Antibody Fv changes against a HEPN domain-containing protein

The target was a HEPN domain-containing protein from a Gammaproteobacteria bacterium, possibly a single domain of it. Its site was mostly helical, mixing charged side chains with hydrophobic patches.

Target sequence: MSKPTEDELATALESAKLMREKDNDPFYLGKTLLHYHYHMRFLEEVKNCAEAYLHSGLSDSGHRRLLQAIKRLHQEERRSANREDPALGL

Starting Fv: VH: EVQLVESGGGLVQPGGSLRLSCAASGFTFSSHFMTWVRQAPGKGLEWVSYISDSSKRIYYADSVKGRFTISRDNSKNTLYLQMNSLRAEDTAVYYCARGGPYYSPGVMQVWGQGTLVTVSS VL: DIQMTQSPSSLSASVGDRVTITCQASQDTYGELNWYQQKPGKAPKLLIYDVAFLATGVPSRFSGSGSGTDFTFTISSLQPEDIATYYCQQGDIRRSTFGQGTKVEIK

Here is the predicted structure of the unmutated complex.
């Protein structure tokens, strides 16, 4: 399966947001796509910090940034698991 | 190095037209969403328009819909804003900005220096 | 349209102070919340994208947090070069909006 183009991704996210805004997402496709897209940014940050750490020759600053990225990912995993506020939208 | 340079600003009368250009260099222009943002003198930032990498998705702020047209020429690495039916409230510095990475197209990663548009009798 | 409300509209603090700016959206932003710095006479500069992620080359004294509609931007130890106006922006490409800005000055 090939990666969506920029336009295809933007179209999919727009459609997902419209489903949520109109309270019309009976199969949870919009919710699922928005959740995975949001989560992907945390994973991309971990990947980017890991690559920067390795390229810096394992520098102390690279290590701290990588640890912080992993910490943010775990905090978000806990937040998403405990959702109770409709205003959070995910 | 990544660079965006706006041009085409100037003084124009109400009801007039002006075309802004934004020349891009140092990155693959055709792979990024592009945006225009304006700032009236002494005021905050106001988003104007987005255009997707292939121009298939184009969005405008309500304040400019029907009067402004965003476009791009990927072969010339240039973004455009055609401004028609100009009003005094369109007076601002106009910035072009490059959209963010694949997963974050609405992030404005790189900004030009801006070009001043003055709409005055 | 999504309204973005920043607080405060301006503040004065001493070098070394912790500075906090809040941004509240009228609707869920789905994590598309960004922070920009604009120094007098200059173009804006991205500091933080997608709530909490530092842009390349941005000092670690800058941070962001929040979720849903309520977001916080923090400078852990204010420096003289941090005199600027700070903007939050919700990044829905269909209808992006900026907060009204927060002017930060040194006492």
């Amino acid at each position: 399966m090939s990666k969506p183009t920029e336009d295809e991704l933007a179209t999919a996210l727009e459609s997902a947001k419209l489903m949520r805004e109109k309270d019309n997402d009976p199969f949870y496709l919009g919710k699922t796509l928005l959740h995975y897209h949001y989560h992907m940014r945390f994973l991309e940050e971990v990947k980017n910090c890991a690559e920067a750490y390795l390229h810096s020759g394992l520098s102390d600053s690279g290590h701290r940034r990588l640890l912080q990225a992993i910490k943010r990912l775990h905090q978000e995993e806990r937040r998403s698991a405990n959702r109770e506020d409709p205003a959070l939208g995910l | 190095e990544v660079q965006l340079v706006e041009s085409g600003g100037g003084l124009v009368q109400p009801g007039g037209s002006l075309r802004l250009s934004c020349a891009a260099s140092g990155f693959t222009f055709s792979s990024h969403f592009m945006t225009w943002v304006r700032q009236a003198p002494g005021k905050g930032l106001e988003w104007v328009s987005y255009i997707s990498d292939s121009s298939k998705r184009i969005y405008y702020a309500d304040s400019v819909k029907g009067r402004f047209t965003i476009s791009r020429d990927n072969s010339k690495n240039t973004l455009y804003l055609q401004m028609n039916s100009l009003r005094a409230e369109d007076t601002a510095v106009y910035y072009c900005a490059r959209g963010g990475p694949y997963y974050s197209p609405g992030v404005m990663q790189v900004w030009g220096q801006g070009t001043l548009v003055t709409v005055s009798s | 349209d999504i309204q973005m409300t920043q607080s405060p509209s301006s503040l004065s603090a001493s070098v070394g102070d912790r500075v906090t700016i809040t941004c509240q959206a009228s609707q869920d932003t789905y994590g598309e919340l960004n922070w920009y710095q604009q120094k007098p006479g200059k173009a804006p500069k991205l500091l933080i994208y997608d709530v909490a992620f530092l842009a390349t080359g941005v000092p670690s004294r800058f941070s962001g947090s929040g979720s849903g509609t309520d977001f916080t931007f923090t400078i852990s130890s204010l420096q003289p070069e941090d005199i600027a106006t700070y903007y939050c922006q919700q990044g829905d490409i269909r209808r992006s909006t900026f907060g009204q800005g927060t002017k930060v000055e040194i006492k």

Heavy and light chain residues carry the prefixes H: and L:, target residues have none, and numbering is sequential along each chain. Initially, the heavy chain faced acidic E6, D7 and E14 and nonpolar L9 and A10, while the light chain met K17, E21 and the area around R41. All structures came from modelling, and the effects on binding were computed from them rather than measured.

1. Changing Y to N at position H:59 and E to N at position L:32 was predicted to diminish binding sharply. H:Y59 had hydrogen-bonded to E14, and L:E32 had formed a salt bridge with K17. The mutant could not be placed reliably, but the shorter, neutral asparagines may have sustained neither interaction. The starting design remained the current lead.

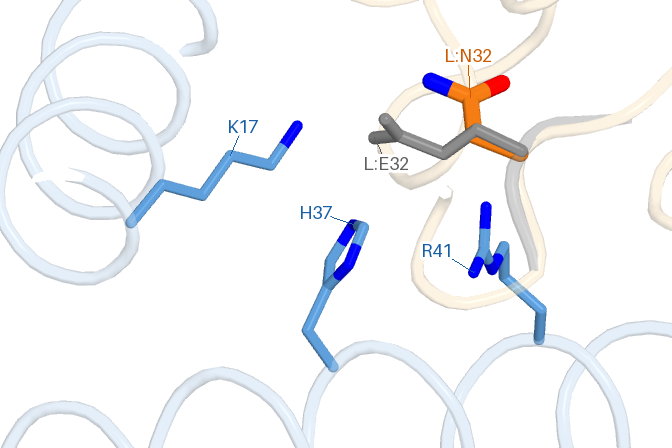
E to N at position L:32, with the old side chain gray, the new one orange and target residues K17, H37 and R41 blue. Each close-up shows one of several predicted models, with close polar atoms joined by dashes; some don't hold up in repeat predictions, and the text doesn't count them.

2. Y to D at position H:102, with E to Y at position L:32, was expected to hurt badly. H:Y102 had rested against K3, P4, E6 and L9 and hydrogen-bonded to the P4 backbone. No dependable binding geometry emerged. Aspartate plausibly traded that packing for repulsion from E6, while the light chain gave up a charge that complemented K17.

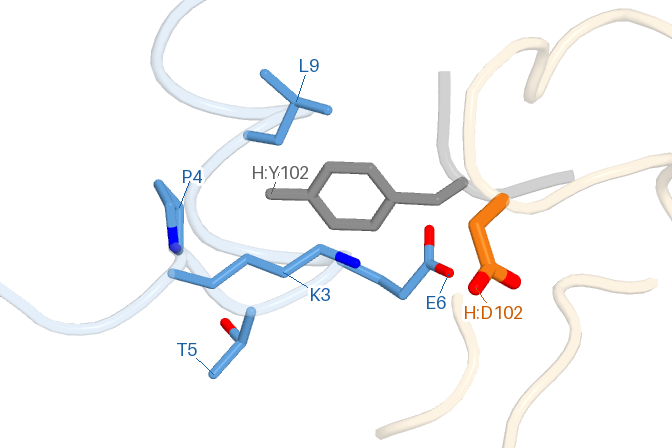
Y to D at position H:102, overlaid on the earlier pose beside K3, P4, T5, E6 and L9.

3. A mutant combining H to Y at position H:32 and R to L at position H:57 was expected to have greatly reduced affinity. H:H32 had made no consistent contact, whereas H:R57 had packed and hydrogen-bonded with T11 and paired with E14. The new arrangement was uncertain, though leucine could have supplied neither polar interaction.

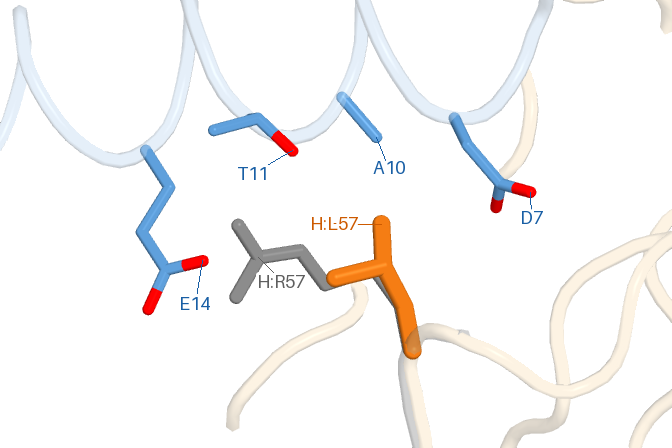
R to L at position H:57, superimposed on the earlier pose near D7, A10, T11 and E14.

4. S to R at position H:52 and P to F at position H:105 were together predicted to boost binding strongly. Serine had only hydrogen-bonded to D7. Arginine formed salt bridges with D7 and E14, hydrogen-bonded to T11 and the D7 backbone, and lay against A10. Phenylalanine covered E6, L9 and A10, where proline had lacked lasting contact. Added charge pairing and nonpolar burial apparently outweighed H:S54 losing D7 and H:R57 losing T11. This mutant became the current lead.

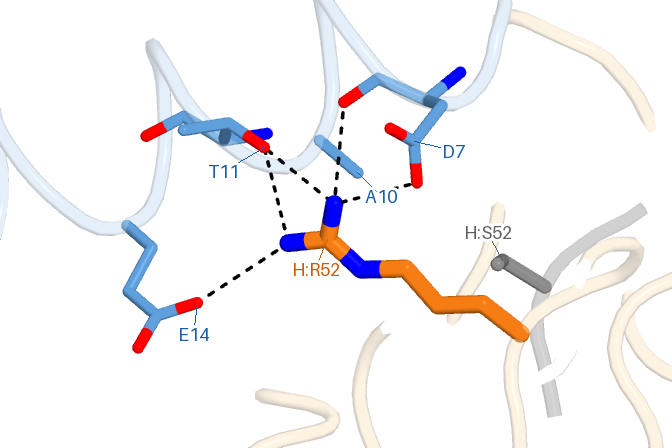
S to R at position H:52, shown with D7, A10, T11 and E14.

5. On its own, R to D at position H:52 was expected to reduce affinity severely. Arginine had bridged the carboxylates of D7 and E14. Although the mutant's placement was unresolved, a third negative charge there probably turned attraction into repulsion.

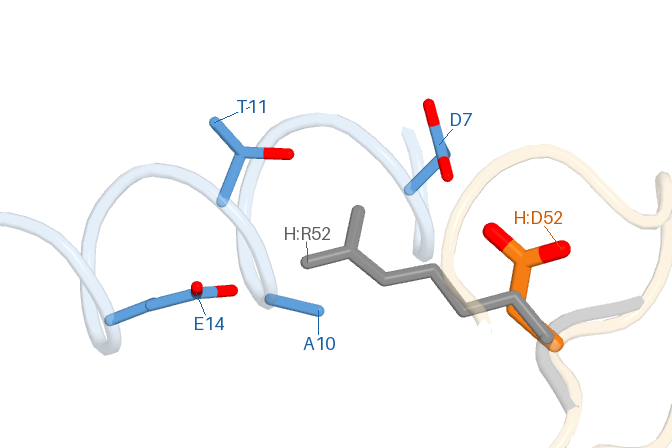
R to D at position H:52, overlaid on the earlier pose with D7, A10, T11 and E14.

6. Binding was predicted to diminish steeply with S to Q at position H:104 and R to H at position L:94. H:S104 had only grazed R41, while L:R94 had leaned on E14 and formed a salt bridge with E21. Modelling gave no trustworthy arrangement, but histidine, shorter and mostly uncharged, seemed a poor partner for E21.

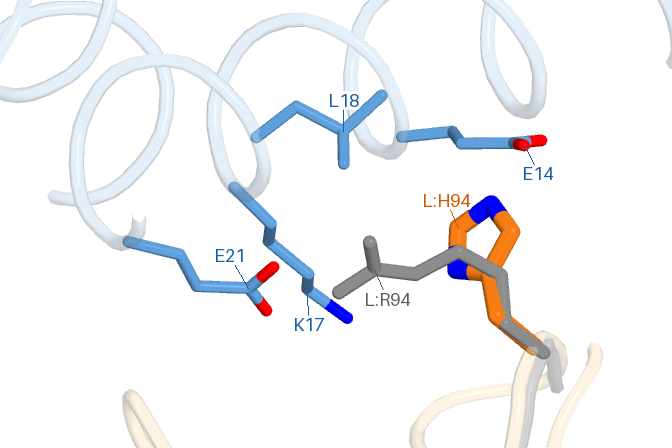
R to H at position L:94, set on the earlier pose beside E14, K17, L18 and E21.

7. Y to G at position H:102, alongside Y to F at position L:30, was expected to hurt. Glycine lost the tyrosine's contacts with K3, P4, E6 and L9. Neighbouring H:Y103 picked up K3 and L9 but surrendered its backbone hydrogen bond to H37 and its packing against M40 and E44. L:F30 kept K17 and L34 and added R20, so the missing heavy chain ring seemed the likelier cause.

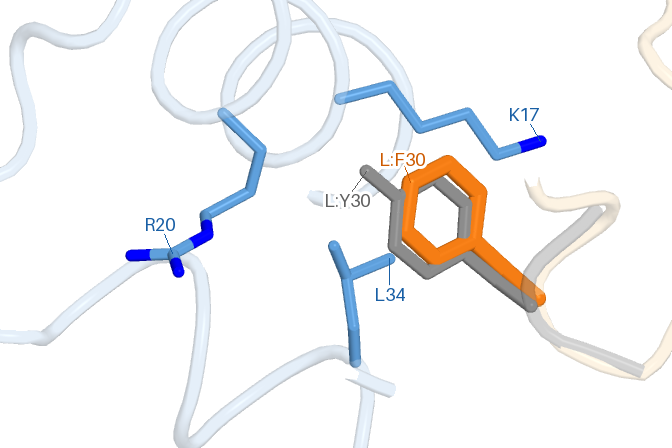
Y to F at position L:30, shown with K17, R20 and L34.

8. The single change of D to N at position H:53 was expected to enhance affinity. Aspartate had sat close to E6 and D7, both also negative. The similarly sized asparagine merely brushed them, and H:S54 regained its hydrogen bond to D7. Relief of charge repulsion was the likely benefit, and the change entered the current lead.

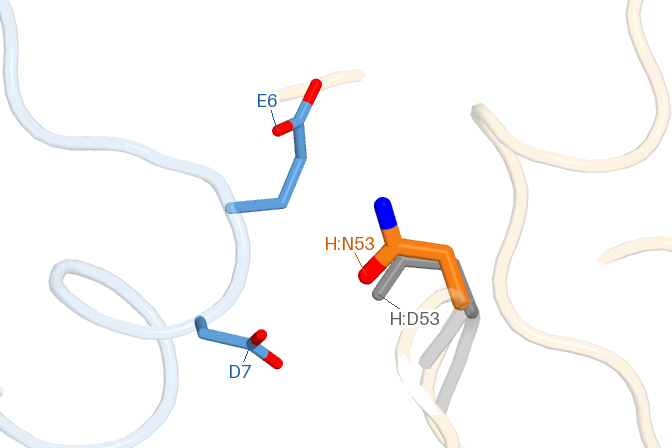
D to N at position H:53, next to E6 and D7.

9. S to G at position H:54 and F to Y at position H:105 left predicted binding about the same. Glycine dropped the hydrogen bond to D7. Tyrosine kept E6, L9 and A10 and reached L13, while H:Y103 stopped packing against H37. These shifts may have been small or offsetting, and neither change was kept.

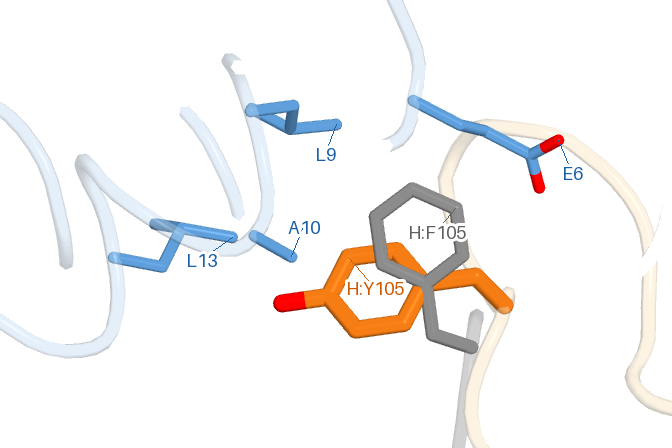
F to Y at position H:105, among E6, L9, A10 and L13.

10. Changing S to D at position H:31 was expected neither to help nor to hurt appreciably. Both side chains only skimmed E6, suggesting that this position was too peripheral for the extra negative charge to matter. The current lead retained serine.

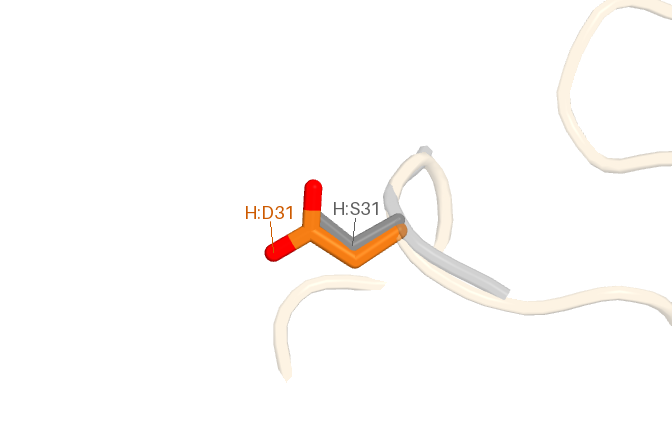
S to D at position H:31, with no target residue near enough to draw.

11. F to V at position L:53, paired with R to H at position L:94, was predicted to diminish binding greatly. L:F53 had spanned R41, F42 and E45, and L:R94 had lain along E14 and K17 while pairing with E21. The new contacts could not be established. Histidine at L:94 had also accompanied the drop in mutant 6, suggesting a need for arginine, although the smaller valine may have cost packing too.

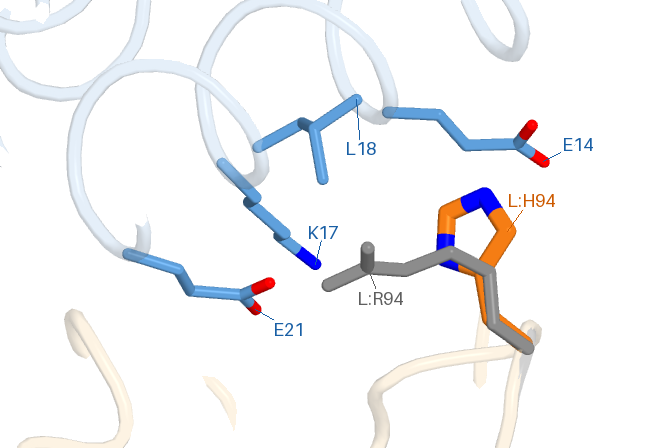
R to H at position L:94, superimposed on the earlier pose with E14, K17, L18 and E21.

12. N to F at position H:53 and D to P at position L:92 were expected to reduce affinity substantially. Phenylalanine pressed against E6 and D7, which asparagine had hardly touched, while H:F33 lost E6, H:S54 lost D7 and H:Y102 lost its packing against P4. Proline removed both a salt bridge with K17 and a like charge near E21. New packing of L:I93 against E14 and L:R94 against L18 evidently did not compensate. A bulky ring beside carboxylates, the missing bridge or a constrained backbone could each have contributed.

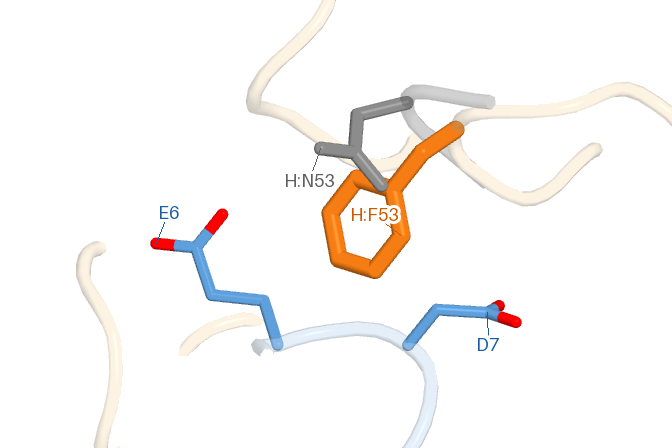
N to F at position H:53, beside E6 and D7.

13. G to P at position H:100, together with A to V at position L:52, was expected to help. Alanine had scarcely reached R72, whereas valine nestled against both F42 and R72. Neither residue at H:100 steadily touched the target, but proline may have shaped the loop: H:Y103 gained L9, H:F105 gained L13, and the backbone hydrogen bond to H37 passed from H:Y103 to H:S104. L:D50 lost its packing against R41. Both changes joined the current lead, their separate contributions unknown.

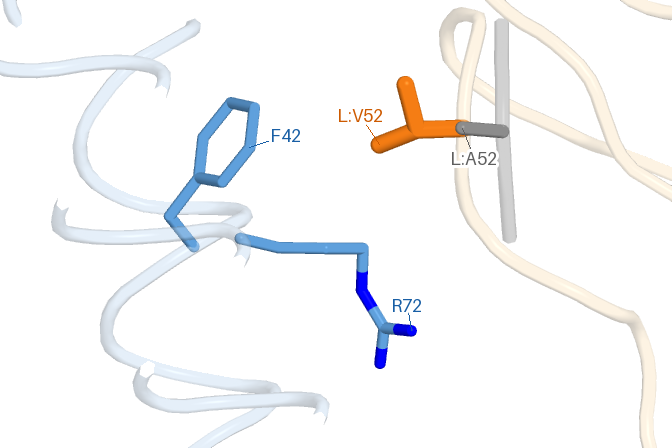
A to V at position L:52, shown with F42 and R72.

14. Predicted affinity was essentially unchanged by V to A at position L:51. Valine had packed against Y38, and alanine made only glancing contact, so that packing appeared to contribute little. Valine stayed in the current lead.

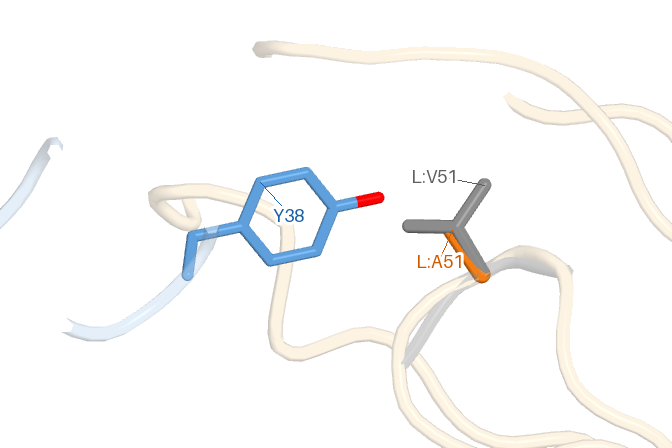
V to A at position L:51, next to Y38.

15. Y to M at position L:30 and D to N at position L:92 were predicted to diminish binding sharply. Methionine kept K17 but lost L34. Asparagine removed the negative charge near E21, yet L:R94 switched its salt bridge from E21 to E14. H:S104 also lost its backbone bond to H37, and L:V51 lost Y38. Any relief of repulsion was apparently overwhelmed by these wider losses.

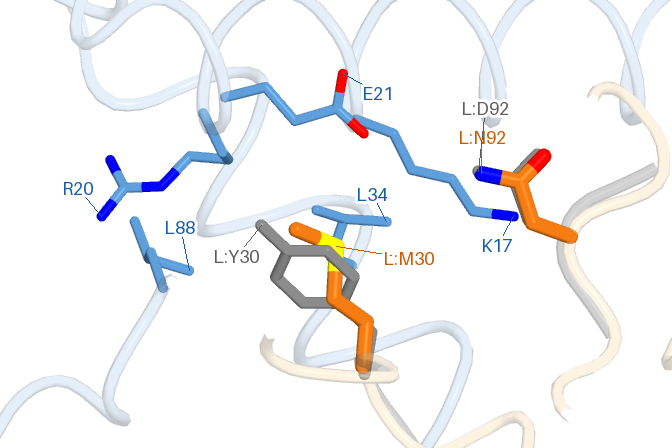
Y to M at position L:30 and D to N at position L:92, with K17, R20, E21, L34 and L88 of the target.

16. Changing F to A at position H:33 and Y to H at position H:59 was expected to reduce affinity. Alanine lost the ring's packing against E6 and A10, and histidine only brushed E14, where tyrosine had packed and hydrogen-bonded. H:R52 lost T11 and E14 and moved its hydrogen bond from the D7 backbone to that of E6. The original rings may therefore also have helped position the arginine.

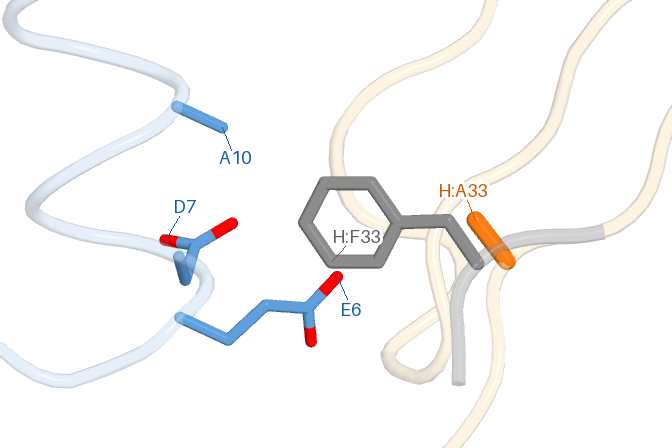
F to A at position H:33, near E6, D7 and A10.

17. R to S at position H:52, with I to L at position L:93, was predicted to leave binding roughly level. The arginine's network shrank to a hydrogen bond with D7, and leucine lightly touched A10, where isoleucine had made no regular contact. H:R57 gained packing against D7, while H:Y59 and H:F105 lost theirs against E14 and L13, respectively. The contacts did not explain this tolerance, which cautioned against crediting arginine alone for mutant 4. The current lead was retained.

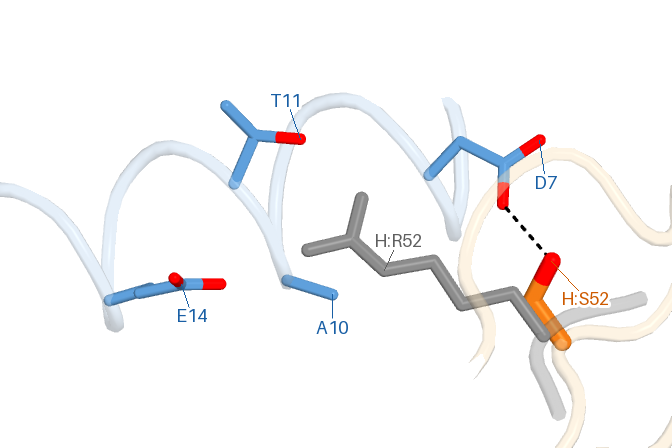
R to S at position H:52, shown with D7, A10, T11 and E14.

18. Q to Y at position L:27 and D to W at position L:50 were expected to hurt. Tyrosine gave up only a marginal contact with E21. Tryptophan lay against H37, Y38 and R41 but sacrificed the salt bridge to R41. H:S104 lost its hydrogen bonds to H37 and R41 and H:Y103 lost M40, though L:R94 gained K17. Added bulk seemed a poor exchange for the polar network around R41.

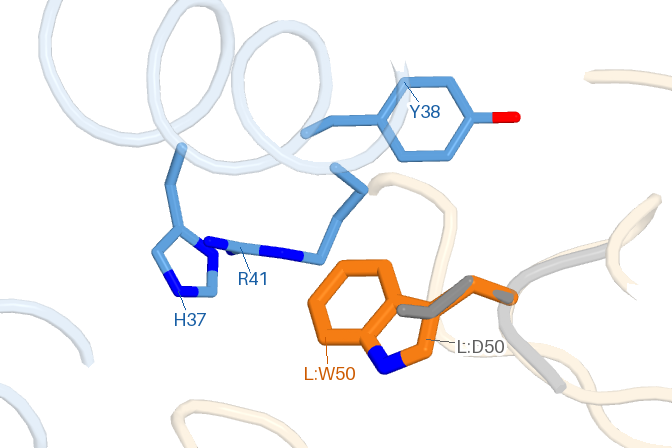
D to W at position L:50, beside H37, Y38 and R41.

The best design overall was mutant 13, predicted to bind far better than the start. It had accumulated H:R52, H:N53, H:P100, H:F105 and L:V52.

Final Fv: VH: EVQLVESGGGLVQPGGSLRLSCAASGFTFSSHFMTWVRQAPGKGLEWVSYIRNSSKRIYYADSVKGRFTISRDNSKNTLYLQMNSLRAEDTAVYYCARGPPYYSFGVMQVWGQGTLVTVSS VL: DIQMTQSPSSLSASVGDRVTITCQASQDTYGELNWYQQKPGKAPKLLIYDVVFLATGVPSRFSGSGSGTDFTFTISSLQPEDIATYYCQQGDIRRSTFGQGTKVEIK

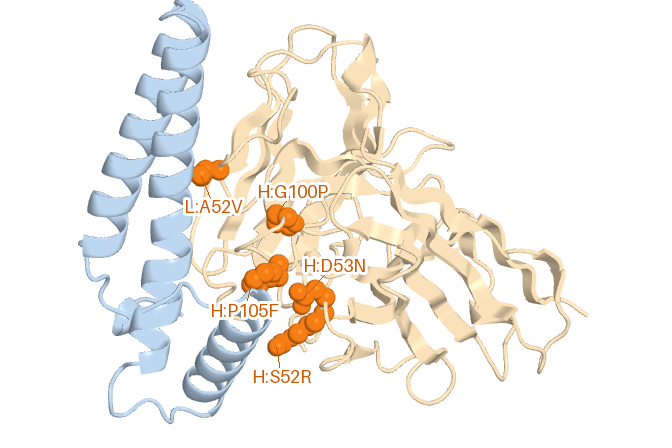
The whole final complex, with the target pale blue, the binder pale orange and side chains that differ from the start as orange spheres.

The predictions favored aromatic cover over the target's N-terminal surface around E6, L9 and A10, supplied by H:F33, H:Y102 and H:F105, with H:Y103 extending to M40 and E44. Beside the acidic residues, they favored a small neutral amide at H:53 and arginine at H:52, although serine there was tolerated in one pairing. H:R57 and H:Y59 offered E14 a positive charge and a hydrogen bond donor.

On the light chain, the favored designs matched charges: L:E32 with K17, L:D50 with R41 and L:R94 with E21. They also kept rings at L:30 and L:53, and combined valine at L:52, against F42 and R72, with proline at H:100. Most of these preferences came from paired changes and remained tentative for individual residues.

The clearest feature to avoid was negative charge at H:52 or H:53. The predictions also went against mutants that stripped away well-packed rings, removed those light chain salt bridges, or placed bulky aromatics at H:53 or L:50.